The target was methylated-DNA--[protein]-cysteine S-methyltransferase from Armatimonadota, possibly a single domain of it.

Target sequence: MDELWELVKKIPRGRVAAYGALGAALSRPVSGYLVGRMMANCPPDVPWWRVVDRHGKMVVAKRDPVAAETQRRRLENEKTEMADEDTVSPSAFIDPDLL

Starting nanobody (VHH), numbered sequentially along the chain like the target: EVQLVESGGGLVQPGGSLRLSCAASGGTSSINLMGWFRQAPGKEREFVAAIDLLIDSTAYADSVKGRFTISADNSKNTAYLQMNSLKPEDTAVYYCAKFRGVGNYDWGQGTLVTVSS

Structure prediction before any mutation:
């Protein structure tokens, strides 16, 4: 758990990482699905809004529309590059293995 | 660990106003995202309003825009919901919520608002 939080904390302002890429970067790799479940217990100092799916979608909307709107607004505040109104641009992605 | 104490509910006539309060207490700092939800009998719990203190942003359900105002006082760890121009359709149990993580909220016990002649 702590390894995931430390990795997410390293995602720079204005950048994002995919759930699956984060899972693969852990010392004991896990699926992106499991990363998504672990993020439900994310501490308050971890920038959870910088995690999206591999297509740049804010998939949290399916379970928590308030969190999805919050995520969009926080990414906008950070000037994250968007491909469209609901999709983060591929140019904003970082590789968690390089963190 | 965080306790949410709601107040301000009651019986009010149509067209009236109420101000709900939600005081958060506990030893641990929490994420600065708080909101109000409501549940009428026989209906699903629905979003009413939220405030994101990290970026000073507010959001409202369409059914309450222009009538309800969410605010917060960080020095008191308290969120408020000012409800004006109340309608019978606003009758519900109102719940305060504090964001802990995606899909994971601390909830108050709820306060009943009844709008009736």
């Amino acid at each position: 758990m702590d390894e995931l939080w430390e990795l997410v904390k390293k995602i720079p302002r204005g950048r994002v990482a995919a759930y699956g890429a984060l899972g693969a970067a852990l010392s004991r790799p896990v699926s992106g699905y499991l990363v998504g479940r672990m993020m439900a217990n994310c501490p308050p100092d971890v920038p959870w809004w910088r995690v999206v799916d591999r297509h740049g979608k804010m998939v949290v909307a399916k379970r928590d529309p308030v969190a999805a709107e919050t995520q969009r607004r926080r990414l906008e505040n950070e000037k994250t590059e968007m491909a469209d109104e609901d999709t983060v641009s591929p140019s904003a992605f970082i590789d968690p293995d390089l963190l | 660990e965080v306790q949410l104490v709601e107040s301000g509910g009651g019986l009010v006539q149509p067209g009236g106003s109420l101000r709900l309060s939600c005081a958060a207490s506990g030893g641990t700092s929490s994420i600065n995202l708080m909101g109000w939800f409501r549940q009428a009998p026989g209906k699903e719990r629905e979003f009413v309003a939220a405030i994101d203190l990290l970026i000073d942003s507010t959001a409202y359900a369409d059914s309450v825009k222009g009538r309800f105002t969410i605010s917060a006082d960080n020095s008191k760890n308290t969120a408020y919901l000012q409800m004006n121009s109340l309608k019978p359709e606003d009758t519900a149990v109102y719940y305060c919520a504090k964001f802990r993580g995606v899909g994971n909220y601390d909830w108050g016990q709820g306060t009943l608002v009844t709008v009736s002649s």

All structures here are models, and the changes in binding are estimates drawn from them that no experiment has checked.

The first mutant combined A50S in CDR2 with N104K in CDR3, and its predicted affinity was higher than that of the starting design. Position 50 made no steady contact with the target as either alanine or serine. The binder's Asn104 had hydrogen-bonded to the backbone of Ala40, in a target helix. Lys104 kept that bond and added one to the neighboring Asn41. A long, flexible polar side chain may suit this spot, but because the swaps came together, the gain could not be assigned to either. The double mutant became the reference.

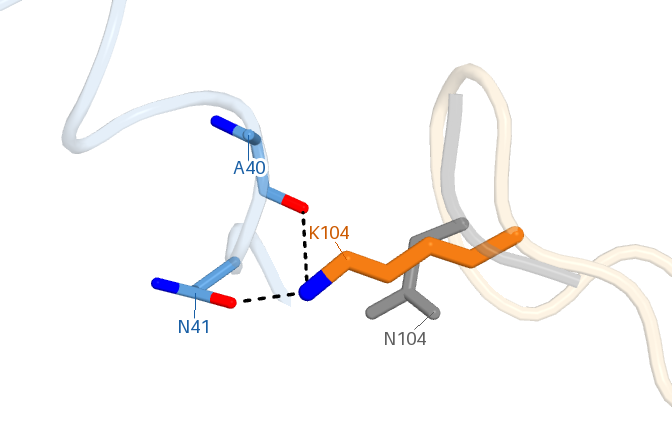
N104K near target Ala40 and Asn41, with the old side chain in gray, the new one in orange and the target's residues in blue. Dashes in these pictures mark polar contacts in a single prediction; some don't hold up in repeat predictions, and the text doesn't count them.

With I55V in CDR2, predicted affinity was far lower than that of the reference. The binder's Ile55 had packed against Arg73, Arg74 and Asn77 on a target helix. Valine, shorter by one carbon, still met Arg74 and Asn77 but no longer reached Arg73. Although arginine is charged at its tip, its stem offers a nonpolar surface, and isoleucine probably covered that surface more fully. Ile55 was retained.

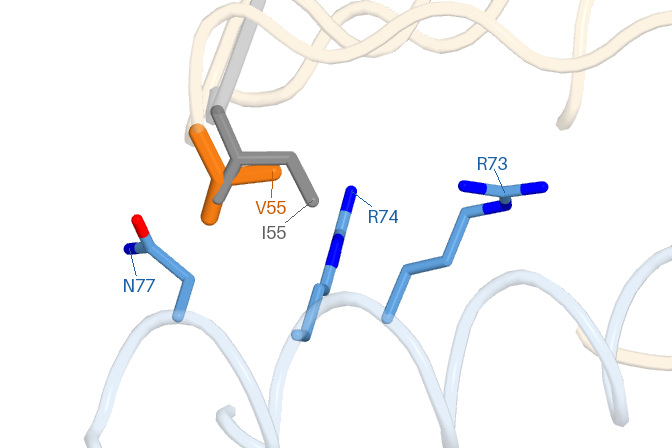
I55V beside target Arg73, Arg74 and Asn77.

Two CDR3 swaps, F99L and G103L, together lowered predicted affinity. The binder's Phe99 had rested against the target loop residues Pro44 and Trp48, whereas Leu99 only grazed Trp48 and Ala67. Gly103 had formed a backbone hydrogen bond to the target's Asp64, and Leu103 gave this up for packing against Arg63 and Asp64. The binder's Val102 also lost touch with Ala67. Either the removal of the aromatic ring or the added bulk at position 103 could have been responsible, and neither swap was kept.

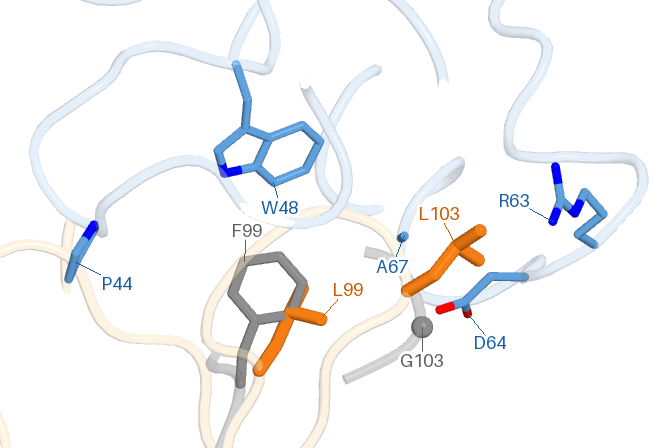
F99L and G103L among target Pro44, Trp48, Arg63, Asp64 and Ala67.

The CDR3 swap Y105F gave a much lower predicted affinity. In the reference, Tyr105 both packed against the target's Asp64 and hydrogen-bonded to it. The mutant could not be placed on the target with confidence, so its contacts were unknown. Phenylalanine differs from tyrosine only in lacking the hydroxyl, which suggested that a ring beside this acidic loop residue needed a hydrogen-bond donor. The reference was unchanged.

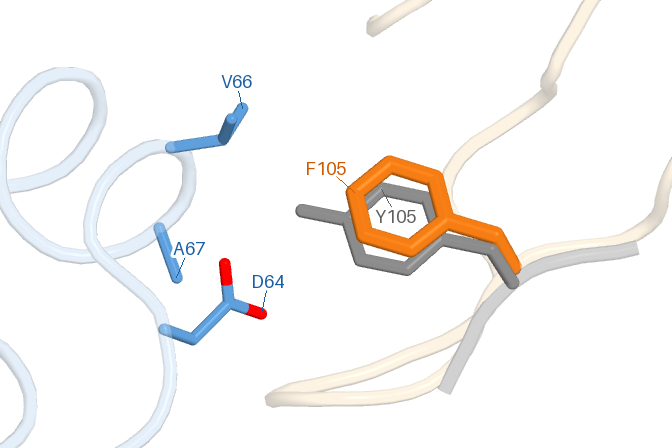
Y105F with target Asp64, Val66 and Ala67.

For V102K, also in CDR3, predicted affinity fell far below that of the reference. The binder's Val102 had sat against a nonpolar patch formed by the target's Trp48, Val60 and Ala67. With lysine, the model found no reliable binding arrangement. A long, charged side chain was probably hard to accommodate there, since burying a charge without a partner is costly. Valine stayed.

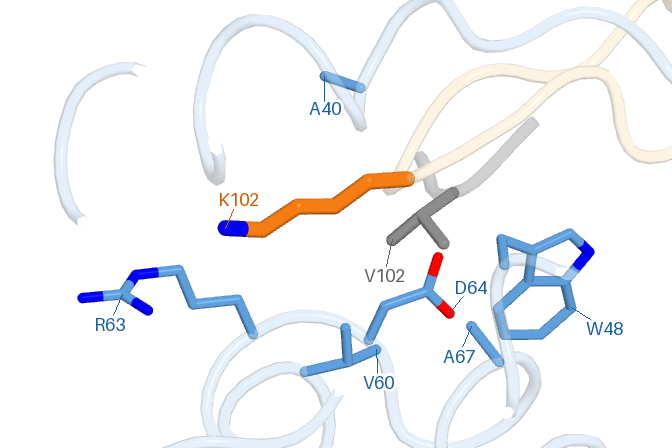
V102K amid target Ala40, Trp48, Val60, Arg63, Asp64 and Ala67.

Introducing G101S in CDR3 raised predicted affinity. The binder's Gly101 had only brushed the target's Cys42 and Asp64, whereas Ser101 formed a hydrogen bond to the backbone of Ala40. Serine apparently supplied a polar contact while adding little bulk, and it may also have made the loop less flexible than glycine did. This mutant became the reference, which now carried A50S, G101S and N104K.

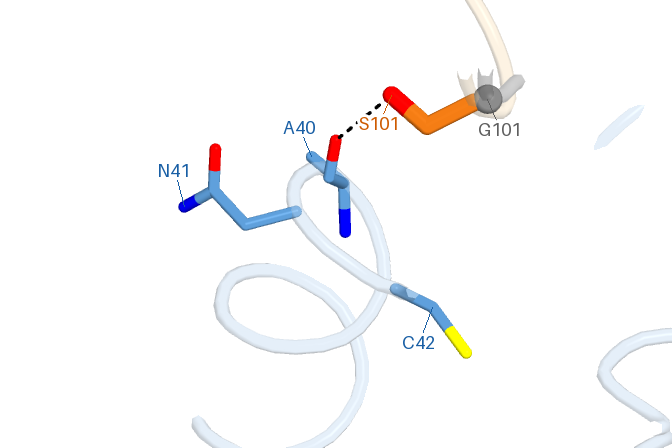
G101S next to target Ala40, Asn41 and Cys42.

The G103D mutant had a lower predicted affinity than the new reference. The binder's Asp103 preserved the backbone hydrogen bond to the target's Asp64 and added packing against Arg63, though without a salt bridge. Elsewhere, the binder's Phe99 lost contact with Pro44. The new carboxylate may have been unfavorable so near Asp64. Alternatively, the loop may have needed a shape that glycine adopts most easily, which would also fit the earlier mutant containing Leu103. Glycine was retained.

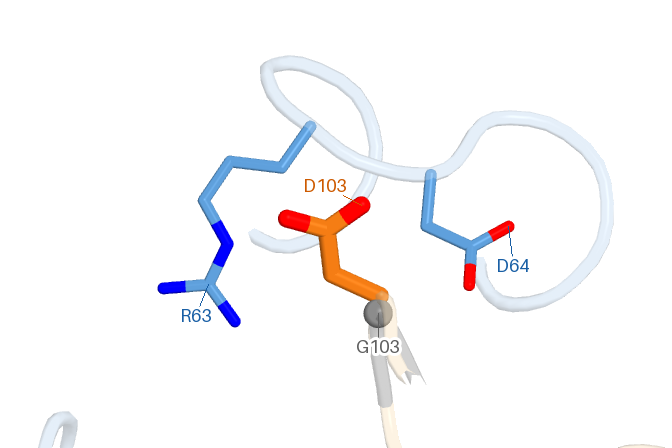
G103D alongside target Arg63 and Asp64.

Pairing L33E in CDR1 with T58Q in CDR2 made predicted affinity much lower. In the reference, Leu33 packed against the target's Thr70, and the backbone of Thr58 hydrogen-bonded to Arg73 on the same helix. The modeled complex of the mutant was too uncertain to show what became of these contacts. Glutamate put a charge where a nonpolar side chain had met the target, a plausible cause, but its effect could not be separated from that of Gln58. Both swaps were dropped.

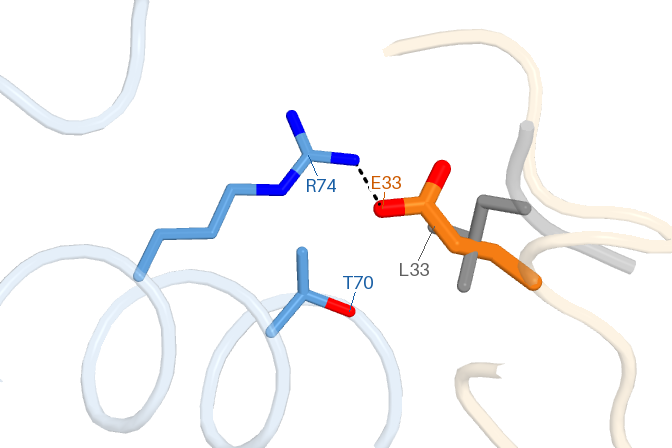
L33E near target Thr70 and Arg74.

Predicted affinity was far lower when I55T in CDR2 was combined with G103N in CDR3. The swaps altered the binder residue that packed on the target's Arg73, Arg74 and Asn77 and the one whose backbone bonded to Asp64. No dependable model of the complex emerged. Threonine is shorter and more polar than isoleucine, and asparagine restricts the backbone more than glycine. Both positions had already proved sensitive on their own, so either swap could have contributed, and neither was carried forward.

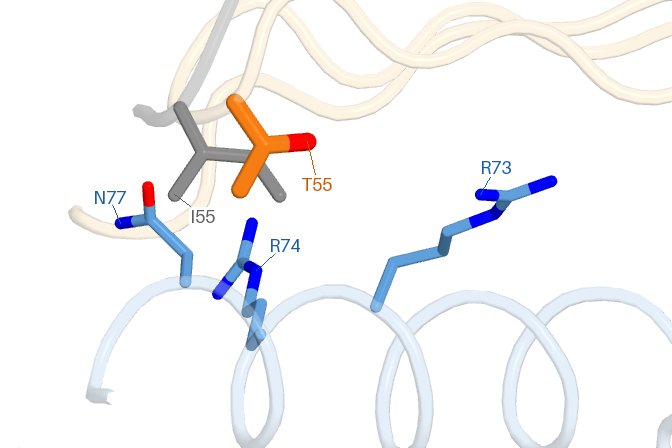
I55T beside target Arg73, Arg74 and Asn77.

The V102L swap in CDR3 led to a large drop in predicted affinity. The binder's Leu102 still packed on the target's Trp48 and Val60 but not on Ala67, and the contact between Phe99 and Pro44 was absent. These modest changes did not account for the size of the effect. Leucine branches one carbon farther from the backbone than valine, so the site may have been selective for shape as well as nonpolar character. Val102 remained.

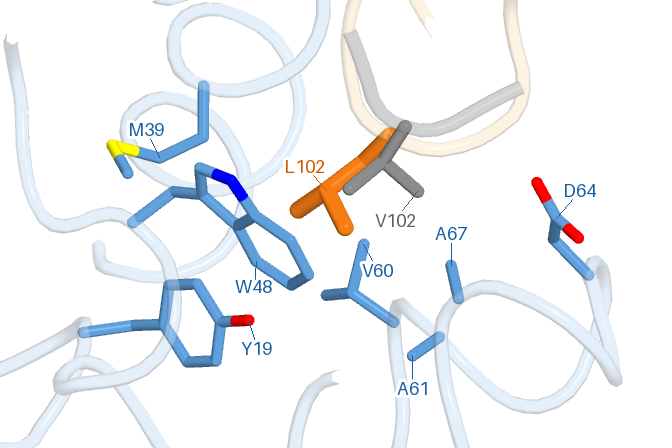
V102L surrounded by target Tyr19, Met39, Trp48, Val60, Ala61, Asp64 and Ala67.

With S101N in CDR3, predicted affinity was lower. The binder's Asn101 hydrogen-bonded to the target backbone at both Ala40 and Cys42 and also packed on Ala40, while Phe99 again lost Pro44. The richer local contacts did not explain the decline. The larger amide may have nudged the loop out of position, or cost more to strip of water than its bonds returned. Serine was kept.

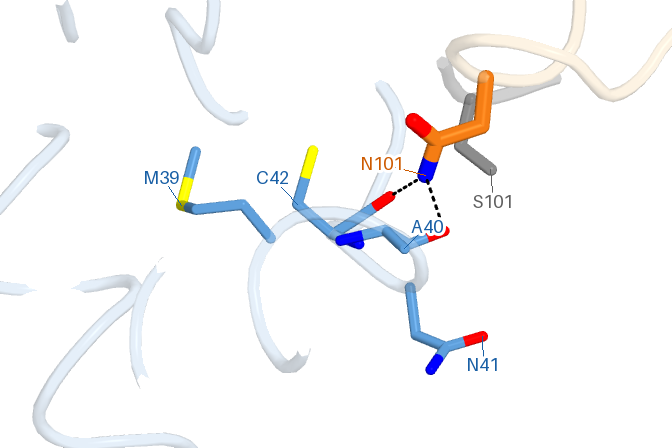
S101N with target Met39, Ala40, Asn41 and Cys42.

The single CDR1 swap L33Q left predicted affinity far lower than that of the reference. The binder's Gln33 packed on the target's Thr70, as leucine had, and gained a hydrogen bond to it. Phe99 no longer touched Pro44. The new bond evidently did not make up for the change, perhaps because a polar amide is costly to bury where leucine had provided nonpolar cover. That reading also fitted the earlier mutant containing Glu33. Leucine stayed in place.

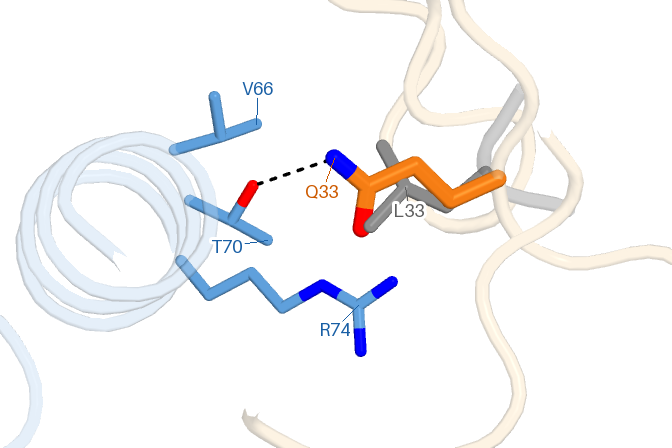
L33Q near target Val66, Thr70 and Arg74.

Y105F was tested again, now in the reference containing Ser101, and predicted affinity was once more much lower. The binder's Tyr105 had still been packing on and hydrogen-bonding to the target's Asp64, and the phenylalanine mutant again had no well-defined position on the target. The repeat strengthened the inference that a donor mattered here, and the swap was discarded.

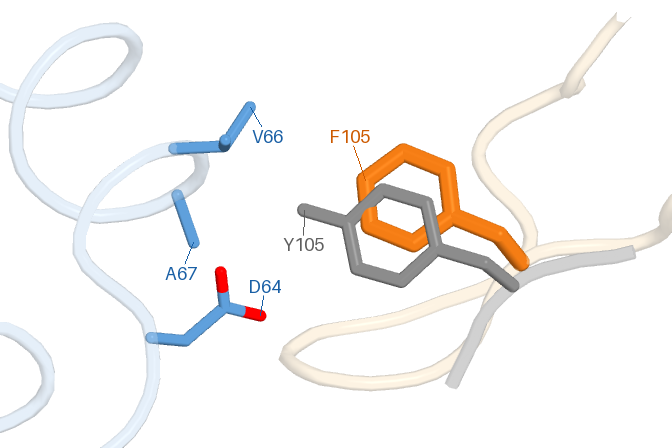
Y105F in the Ser101 background, with target Asp64, Val66 and Ala67.

Shortening the CDR2 side chain with I55A lowered predicted affinity. The binder's Ala55 packed only on the target's Arg74, losing Arg73 and Asn77. The hydrogen bonds from Ser57 and the Thr58 backbone to Arg73 also disappeared, as did the contact of Phe99 with Pro44. Isoleucine may therefore have helped seat this stretch of CDR2 on the helix. The contacts did not explain why alanine cost less than valine had in an earlier reference. Ile55 was retained.

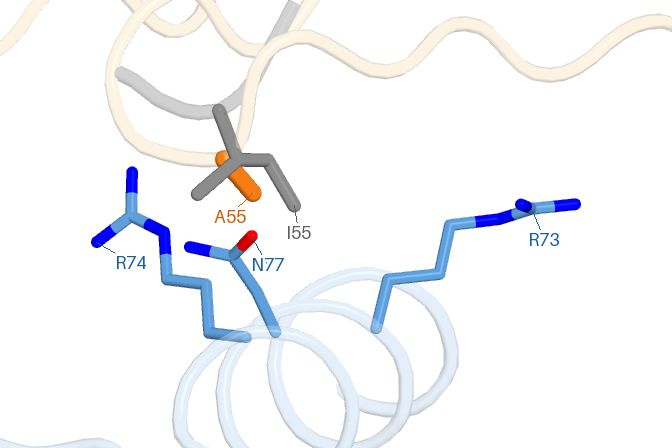
I55A beside target Arg73, Arg74 and Asn77.

For Y105W in CDR3, predicted affinity was higher than that of the reference. The binder's Trp105 maintained both the hydrogen bond and the packing with the target's Asp64, and it also reached Val66. Tryptophan has a donor in its indole NH, which phenylalanine lacks, and a broader ring than tyrosine. That combination probably suited a site where an acidic residue lay next to a nonpolar one. This mutant became the reference.

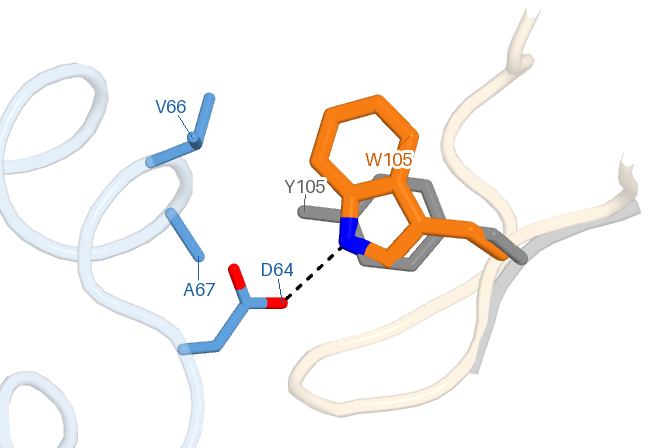
Y105W with target Asp64, Val66 and Ala67.

K104N, which restored the original CDR3 residue, left predicted affinity about the same. In this reference, Lys104 hydrogen-bonded to the target's Asn41, whereas Asn104 bonded to the backbone of Ala40. One polar contact apparently stood in for the other. Lysine thus offered no clear advantage in this background, and the source of the first mutant's gain remained unresolved. The reference kept Lys104.

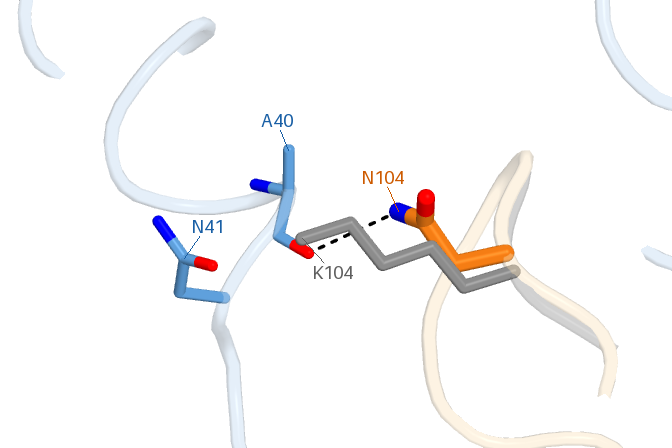
K104N near target Ala40 and Asn41.

With V102I in CDR3, predicted affinity was essentially unchanged. The binder's Ile102 packed on the target's Trp48 and Val60 but not on Ala67. Leucine had made the same contacts and fared much worse, so losing Ala67 was unlikely to explain that result. Isoleucine shares valine's branch at the beta carbon, which may have preserved the fit or the loop's shape. Val102 was kept.

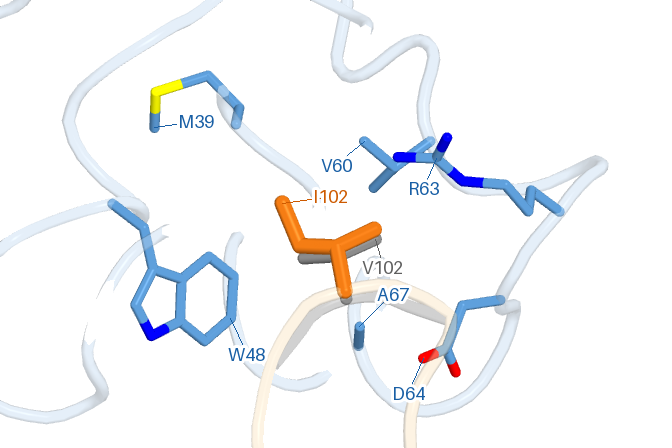
V102I amid target Met39, Trp48, Val60, Arg63, Asp64 and Ala67.

The best design overall was the reference carrying A50S, G101S, N104K and Y105W. Its predicted affinity was far higher than that of the starting nanobody, and its interface was modeled with confidence.

Final sequence: EVQLVESGGGLVQPGGSLRLSCAASGGTSSINLMGWFRQAPGKEREFVASIDLLIDSTAYADSVKGRFTISADNSKNTAYLQMNSLKPEDTAVYYCAKFRSVGKWDWGQGTLVTVSS

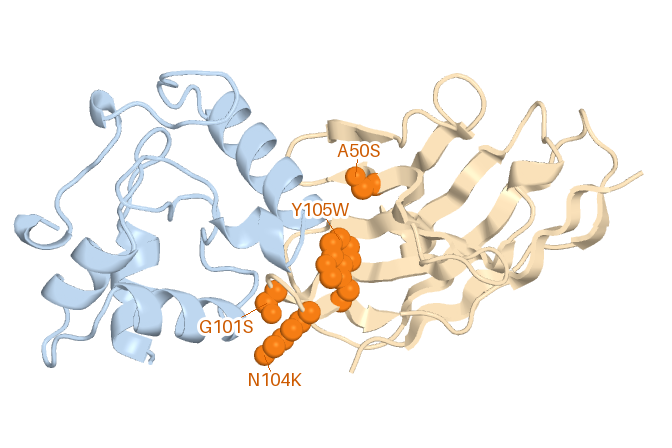
The final complex, with the target in pale blue, the binder in pale orange and the side chains that differ from the start as orange spheres.

In CDR3, the predictions favored an aromatic hydrogen-bond donor at position 105 for the target's Asp64, preferably tryptophan, which also covered Val66. They favored valine or isoleucine at 102 against Trp48 and Val60, glycine at 103 for the backbone bond to Asp64, and a small polar serine at 101 facing the Ala40 backbone. Position 104 accepted lysine or asparagine. Phe99 lay against Trp48 but was never changed alone, and its contact with Pro44 was missing even from the best design, so that contact appeared dispensable.

Along the target helix bearing Thr70, Arg73, Arg74 and Asn77, the predictions favored nonpolar packing by the binder's Leu33 and Ile55. Other binder contacts in the final model were not tested individually: the Asp52 salt bridge to Arg74, Leu54 against Trp49 and Arg74, the bonds from Ser57 and the Thr58 backbone to Arg73, and framework Phe37 and Phe47 against Val66. The predictions argued against a polar residue at 33, a shorter one at 55, asparagine at 101, leucine or lysine at 102, added bulk or charge at 103, and a ring without a donor at 105. Extra hydrogen bonds alone did not ensure a higher predicted affinity, which seemed to depend just as much on each side chain's size, shape and polarity suiting its site.